# Mutating a minibinder against an Allomuricauda DUF2490 domain-containing protein

The target, a DUF2490 domain-containing protein from Allomuricauda (possibly one domain of it): MILSTNTQIHEHWSIPVVGILKHRNMLDNYGFTFVRTGTTFKLSEHSSLTGGIAFLNCNIYSGQEEASNNSQLWYYGEYSLKLGFGKAVVAQRFRLENRRTTNTEHRALNNRARYRLQYTRQLSKKFYFKSFNEVFLQLENSSFDQNRFYIGVGQSLSPSTKIDIGYFNQQHQNTNESMVRMGISINIDFTNKDLALKSGQNQLNP

The starting 78-residue minibinder: MSSSEKKKLKELKKKIKDAEAAYKLFKKHKHMFTKEEREEFLRKLKKAKKTQKADDYEDAIQYFGPVFMDKEADRLQQ

Predicted complex (target, then binder):
């Protein structure tokens, strides 16, 4: 499960926070943490620019002892475009990432570009359709890295809170993995205006 | 045997156990990795088994950990 929040602190400024937490369990002997945050500036009604960082940690266990501990720090920049067409929104997201690991001797590729095309459409007062495709490019060698595809349904639980669930496919060079994906998105507005912009505005969604 | 030799044997035994834990995750999640990643991890592990040096086992672990973290990050985010 992915938790995504966006906090509007000014008419043109917001703070996204995305988190993933996985504890070790009986099936897998590892734990995983991902936290990403940044600052988003609204360039226009339809576009925004984000800069930020992400922290990742992965622990592999041997019995009760730690076998491996690895961390990364990402720096990223992101440009988003959204266009509305009646009940539908088409969104594009361009992201550049620099990924820094604690063990750089074993990491050959650090810089990555991503492009996501997303479609959402209101189905009813509470339910919406969501689909996206995202392509990843390794910048050091200008090669295709991976592709992601999602199709699912979302529900508005309140004016601020949405959940979605769907089919997720991830393709790498010689691998293909499909899974069920769930996400929670929360939009918080501290601007003291009762005109909180509707969901879909400048939110970091899975 | 000397105290120093006992300490080195304990370290080797620990690294072997750690590498086995990494290999367990590798087998369970094998299709997350490219052919090149699978071959490289197995090459390092095979080398470590031949040399029986703690440093070679550690090299295999230090390769696998970051690679696995990247795959898990890609699987879980967005």
């Amino acid at each position: 499960m992915i938790l995504s929040t966006n906090t509007q602190i000014h008419e043109h400024w917001s703070i996204p926070v995305v988190g993933i937490l996985k504890h070790r369990n009986m099936l897998d002997n590892y734990g995983f943490t991902f936290v990403r945050t940044g600052t988003t500036f609204k360039l226009s009604e339809h576009s925004s620019l984000t800069g930020g960082i992400a922290f990742l940690n992965c622990n592999i266990y041997s019995g009760q002892e730690e076998a491996s501990n690895n961390s990364q720090l990402w720096y990223y920049g992101e440009y988003s475009l959204k266009l509305g067409f009646g009940k539908a929104v088409v969104a594009q997201r361009f992201r550049l990432e620099n990924r820094r690991t604690t063990n750089t001797e074993h990491r050959a590729l650090n810089n990555r570009a991503r492009y996501r095309l997303q479609y959402t459409r209101q189905l009813s007062k509470k339910f919406y359709f969501k689909s996206f495709n995202e392509v990843f490019l390794q910048l050091e060698n200008s090669s295709f890295d991976q592709n992601r595809f999602y199709i699912g349904v979302g529900q508005s639980l309140s004016p601020s809170t949405k959940i979605d669930i769907g089919y997720f496919n991830q393709q790498h060079q010689n691998t293909n993995e499909s899974m069920v994906r769930m996400g929670i998105s929360i939009n918080i507005d501290f601007t003291n205006k009762d005109l909180a912009l509707k969901s879909g505005q400048n939110q970091l969604n899975p | 045997m000397s105290s120093s030799e006992k300490k080195k044997l304990k370290e080797l035994k620990k690294k072997i156990k750690d590498a086995e834990a990494a290999y367990k995750l590798f087998k369970k999640h094998k299709h997350m990795f490219t052919k090149e990643e699978r071959e490289e991890f197995l090459r390092k592990l095979k080398k470590a088994k031949k040399t029986q040096k703690a440093d070679d086992y550690e090299d295999a672990i230090q390769y696998f950990g970051p690679v696995f973290m990247d795959k898990e990050a890609d699987r879980l985010q967005q």

The site is mostly β-strand. The binder's helix 3 and tail lie across target Y30, F32, F34, L56, C58 and I60, a largely nonpolar surface, and reach target R107, R112 and R148. Helix 1 meets target S62 and the loop around target D28.

All structures and binding outcomes here are predictions, with no affinity measurements behind them. Each mutant is made from, and compared with, the best binder so far, called the baseline.

## F33L

Binder F33 sits in a loop and only grazes target T175. The call for F33L is that predicted binding is flat. Leucine makes the same glancing contact, so the aromatic ring probably contributes little. The baseline keeps F33.

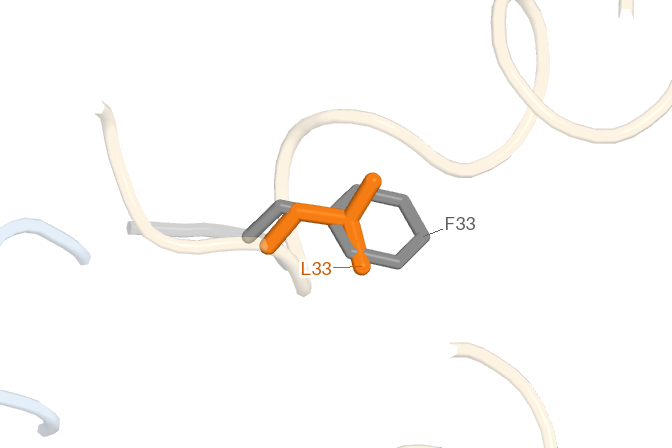
F33L is shown with the old side chain gray and the new one orange; target residues, blue in close-ups, are too distant to be drawn here. Each close-up shows one of several predicted models, with close polar atoms joined by dashes; a bond that most other predictions lack is treated as absent in the text.

## A21L

Binder A21, in helix 1, rests against target S62. The computed verdict on A21L is detrimental. Leucine still touches that serine, but the serine's hydrogen bond moves from the backbone of binder K17 to binder D18, and binder L25 loses target N29. The extra bulk may nudge the helix, at a cost that a new salt bridge from binder K14 to target E65 does not repay. A21 stays.

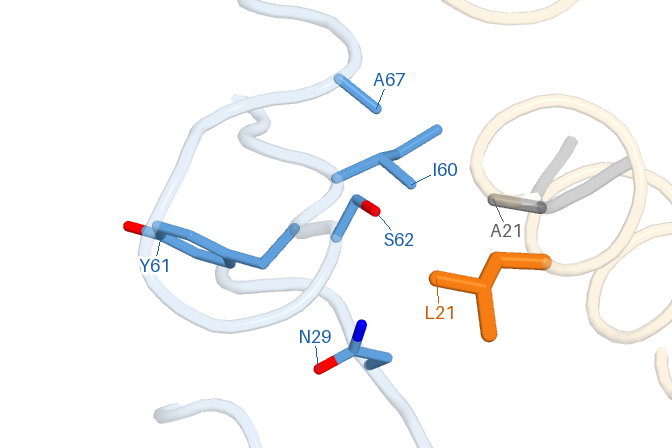
A21L is shown with target N29, I60, Y61, S62 and A67.

## M69F

Binder M69, in helix 3, lies against target L56, C58, N70, S71 and Q72. Set against the baseline, M69F is predicted to bind better. Phenylalanine keeps those partners and adds target F32 and N57. Nearby, binder F68 gains target I60, while binder D70 loses its hydrogen bond to target Q72. A broad, rigid ring probably covers this stretch of sheet more fully than flexible methionine. M69F is carried forward.

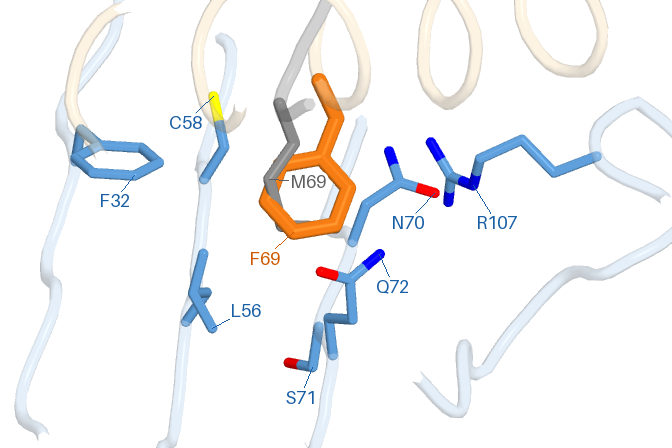
M69F is shown among target F32, L56, C58, N70, S71 and Q72.

## R75N

Binder R75, in helix 3, leans on target Q170 and shares a backbone hydrogen bond with it, close to the like charge of target K22. For R75N, predicted binding is sharply down. The mutant cannot be placed reliably on the target, so there are no new contacts to interpret. Losing length, positive charge or both may outweigh any relief from repulsion. R75 stays.

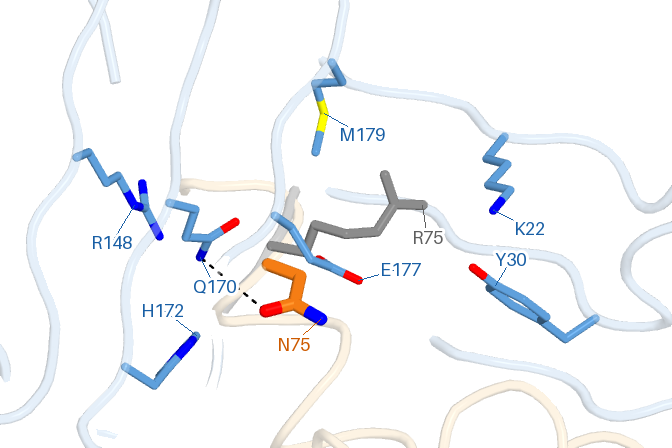
R75N is shown with target K22, R148, Q170, H172 and E177.

## K14R

Binder K14, in helix 1, just brushes target E65 and E66. The modelled effect of K14R is inconsequential. Arginine finds no lasting partner, and binder K28 loses its polar bonds to target L27 and D28. Nearby acids do not guarantee a salt bridge, perhaps because water competes well at this edge. The mutation is not kept.

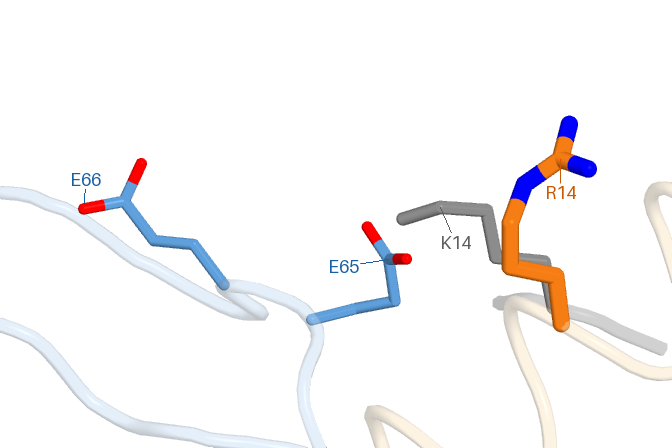
K14R is shown beside target E65 and E66.

## F68L

Binder F68, in helix 3, contacts target Y30, C58 and I60. Compared with the baseline, F68L is predicted to be far inferior. Leucine retains target Y30 and I60 but no longer reaches C58. Hydrophobicity alone seems insufficient here: the patch probably needs the reach and flat face of the ring. F68 stays.

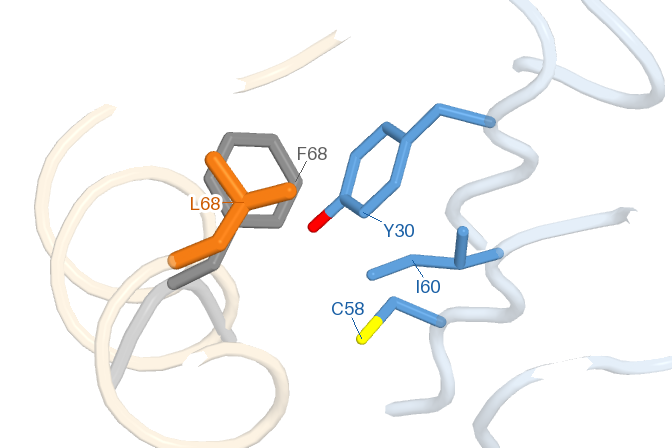
F68L is shown against target Y30, C58 and I60.

## K14T

This mutation puts a short, neutral side chain at binder K14, which skims target E65 and E66. The call is that expected binding is flat. Threonine makes no persistent contact, and binder P66 slips off target N70. With lysine, arginine and threonine faring alike, charge at this position appears unimportant. The baseline is unchanged.

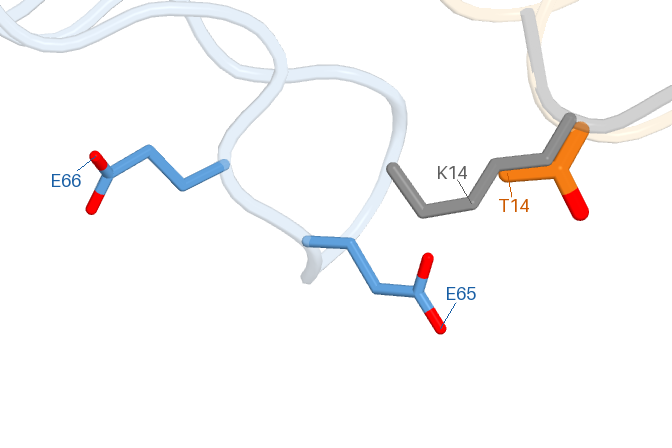
K14T is shown beside target E65 and E66.

## E72D

Binder E72, in helix 3, forms a salt bridge with target K22 and both touches and hydrogen-bonds to target Y30. The computed verdict on E72D is strongly detrimental. Aspartate keeps the tyrosine interactions but loses the salt bridge, and the bridge from binder D70 to target R107 also goes. The shorter side chain may hold its charge near the interface without a compensating partner, and aspartate is also a poorer helix former. E72D is dropped.

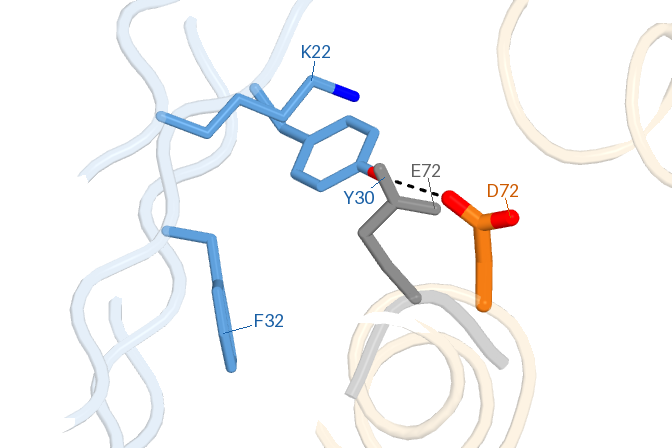
E72D is shown with target K22, Y30 and F32.

## G65L

Binder G65, in helix 3, makes only faint contact with target I60, S68 and N70. Against the baseline, G65L is predicted to bind far worse. No dependable bound arrangement emerges. The helix may pass too close to the sheet to fit leucine, so sparse contacts at a glycine need not mean spare room. G65 stays.

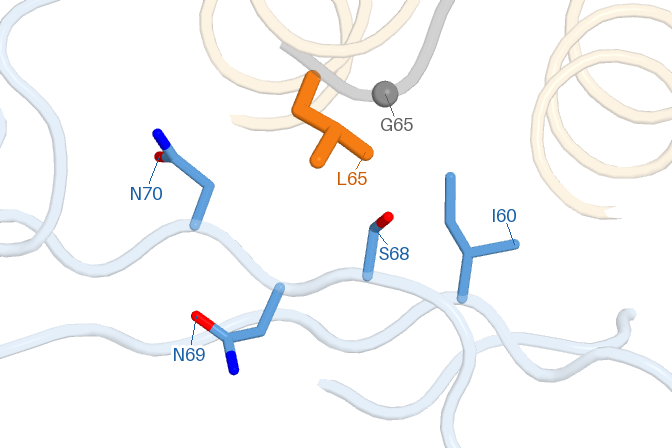
G65L is shown with target I60, S68, N69 and N70.

## D74W

Binder D74, in helix 3, forms a salt bridge with target R112 and backbone hydrogen bonds with target R148 and Q170, though acidic target D145 is close. For D74W, predicted binding is steeply down. The modelled complex is too uncertain to read contacts from. Tryptophan probably fits poorly because it removes the charge and adds bulk in an arginine-rich area. D74 stays.

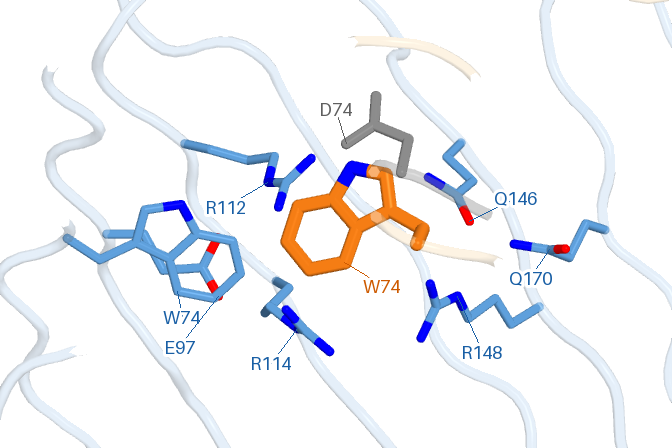
D74W is laid onto the earlier design's pose, with target W74, R112, R114, Q146, R148 and Q170.

## R75K

Here binder R75, which lies against target Q170, is exchanged for another long, positive residue. The predicted effect of R75K is inconsequential. Lysine keeps the backbone hydrogen bond to target Q170, adds one to target R148 and forms a salt bridge with target E177. Taken with R75N, this suggests that a long cationic side chain matters more than arginine specifically. The baseline keeps R75.

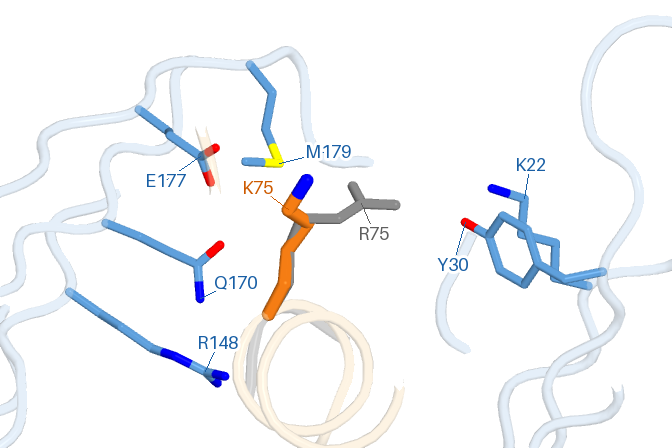
R75K is shown with target K22, R148, Q170 and E177.

## A73M

Binder A73, in helix 3, sits against target F32. Next to the baseline, A73M has far inferior computed binding. Methionine reaches additional target residues L56, Q72 and W74, but the tail suffers: binder Q77 loses its hydrogen bond to target R114, and binder Q78 loses its contact with target F34 and backbone bond to target R36. The larger residue may crowd the tail out of place. A73 stays.

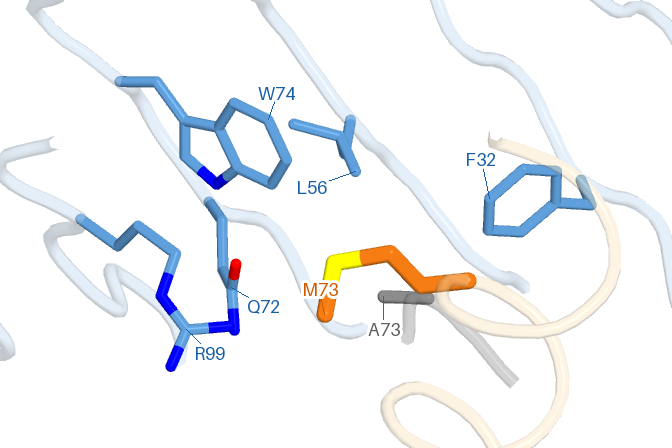
A73M is shown among target F32, L56, Q72, W74 and R99.

## F69R

Binder F69 covers target F32, L56 through C58, and N70 through Q72. The call for F69R is that predicted binding is far down. Arginine gains target T101 and a hydrogen bond to the backbone of target S71, but gives up target F32 and N57. Pressing a charge against this partly nonpolar patch probably costs more than the new bond returns. F69 stays.

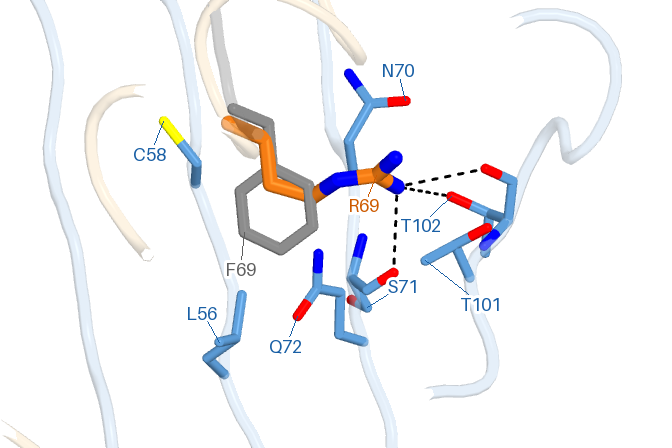
F69R is shown with target L56, C58, N70, S71, Q72 and T101.

## L25K

Binder L25, in helix 1, nestles against target N29, Y30 and I60. The modelled verdict on L25K is severely detrimental. No trustworthy pose is found. Leucine shares target Y30 and I60 with binder F68, so lysine likely puts a charge into a hydrophobic cluster that seats both helices. L25 stays.

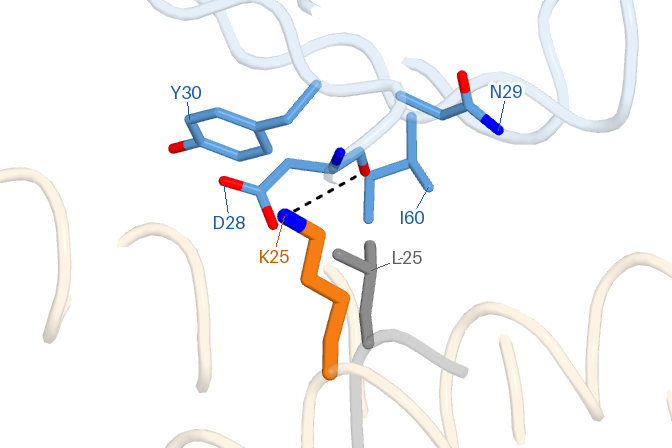
L25K is shown with target D28, N29, Y30 and I60.

## E72M

Binder E72 pairs with target K22 and hydrogen-bonds to target Y30 while lying against it. Set against the baseline, E72M has superior predicted binding. Methionine gives up those polar bonds and simply rests on the tyrosine. Elsewhere, binder H31 gains a hydrogen bond to target E177 and binder L25 reaches target D28, while binder K28 loses its salt bridge.

The contacts alone do not clearly explain the gain. One reading that also fits E72D is that a long, helix-friendly side chain suits target Y30, and an uncharged one is cheaper to bury. E72M joins M69F in the baseline.

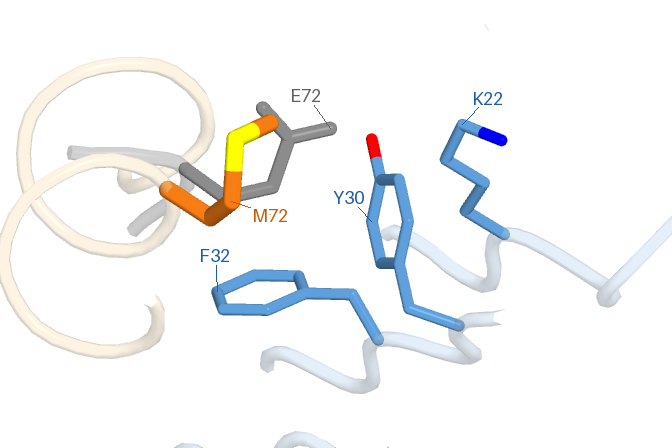
E72M is shown with target K22, Y30 and F32.

## Q77A

Binder Q77, in the tail, touches target F34 and W74, hydrogen-bonds to target R114 and has a backbone bond with target R148. For Q77A, computed binding is flat. Alanine keeps all but the bond to target R114, which now pairs with the backbone of binder Q78. The amide therefore looks dispensable, though the baseline keeps Q77.

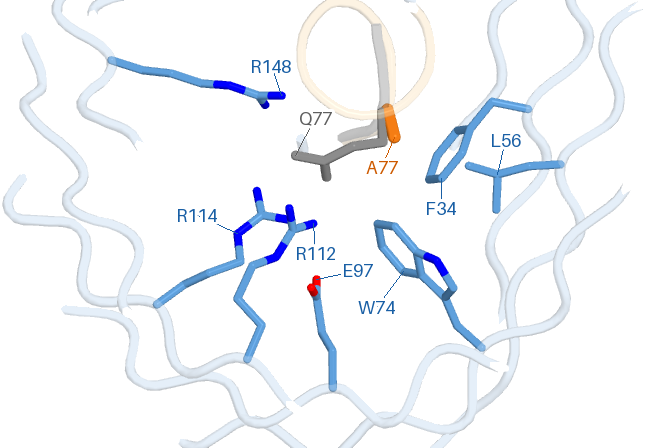
Q77A is shown with target F34, W74, R114 and R148.

## G65Q

In the current baseline, binder G65 has a backbone hydrogen bond with target N70. The predicted verdict on G65Q is detrimental. Glutamine touches target S68, but the backbone bond disappears and binder F69 loses target F32 and L56. As with leucine, the added side chain may prop the helix away from the sheet. G65 stays.

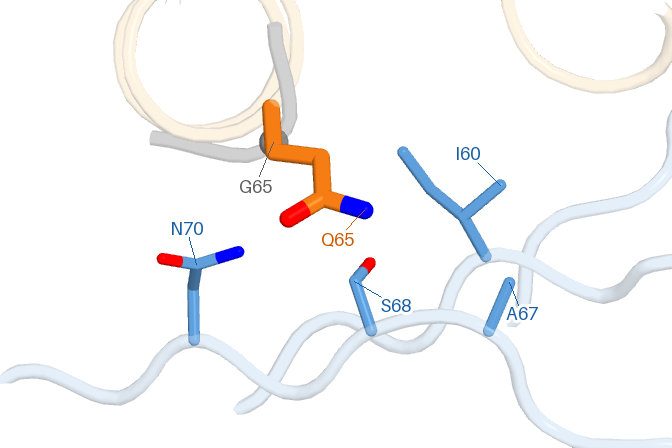
G65Q is shown with target I60, A67, S68 and N70.

## M69F+E72M and what the target wants

The best design overall is M69F+E72M, which has a confidently modelled interface and is predicted to bind far better than the start.

Its sequence: MSSSEKKKLKELKKKIKDAEAAYKLFKKHKHMFTKEEREEFLRKLKKAKKTQKADDYEDAIQYFGPVFFDKMADRLQQ

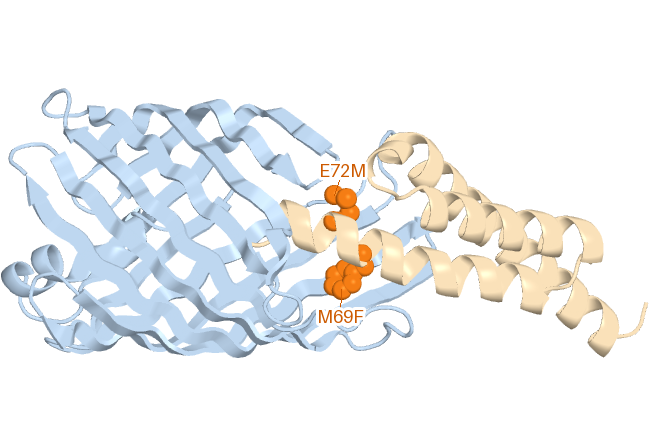
The final complex is shown with the target pale blue, the binder pale orange and the M69F+E72M side chains as orange spheres.

The predictions favor a hydrophobic binder face over target Y30, F32, L56, C58 and I60. On the binder, that means phenylalanine at 68 and 69, leucine at 25 and a long nonpolar residue such as methionine at 72. Beside this core, they favor aspartate at 74 facing target R112, and arginine or lysine at 75 near target Q170 and E177.

Binder positions 21, 65 and 73 fare best small, even where a larger residue adds contacts, while 14, 33 and 77 tolerate the substitutions tried. To preserve predicted binding, avoid positive charge at 25 or 69, leucine at 68, short polar residues at 72 or 75, and a bulky aromatic at 74.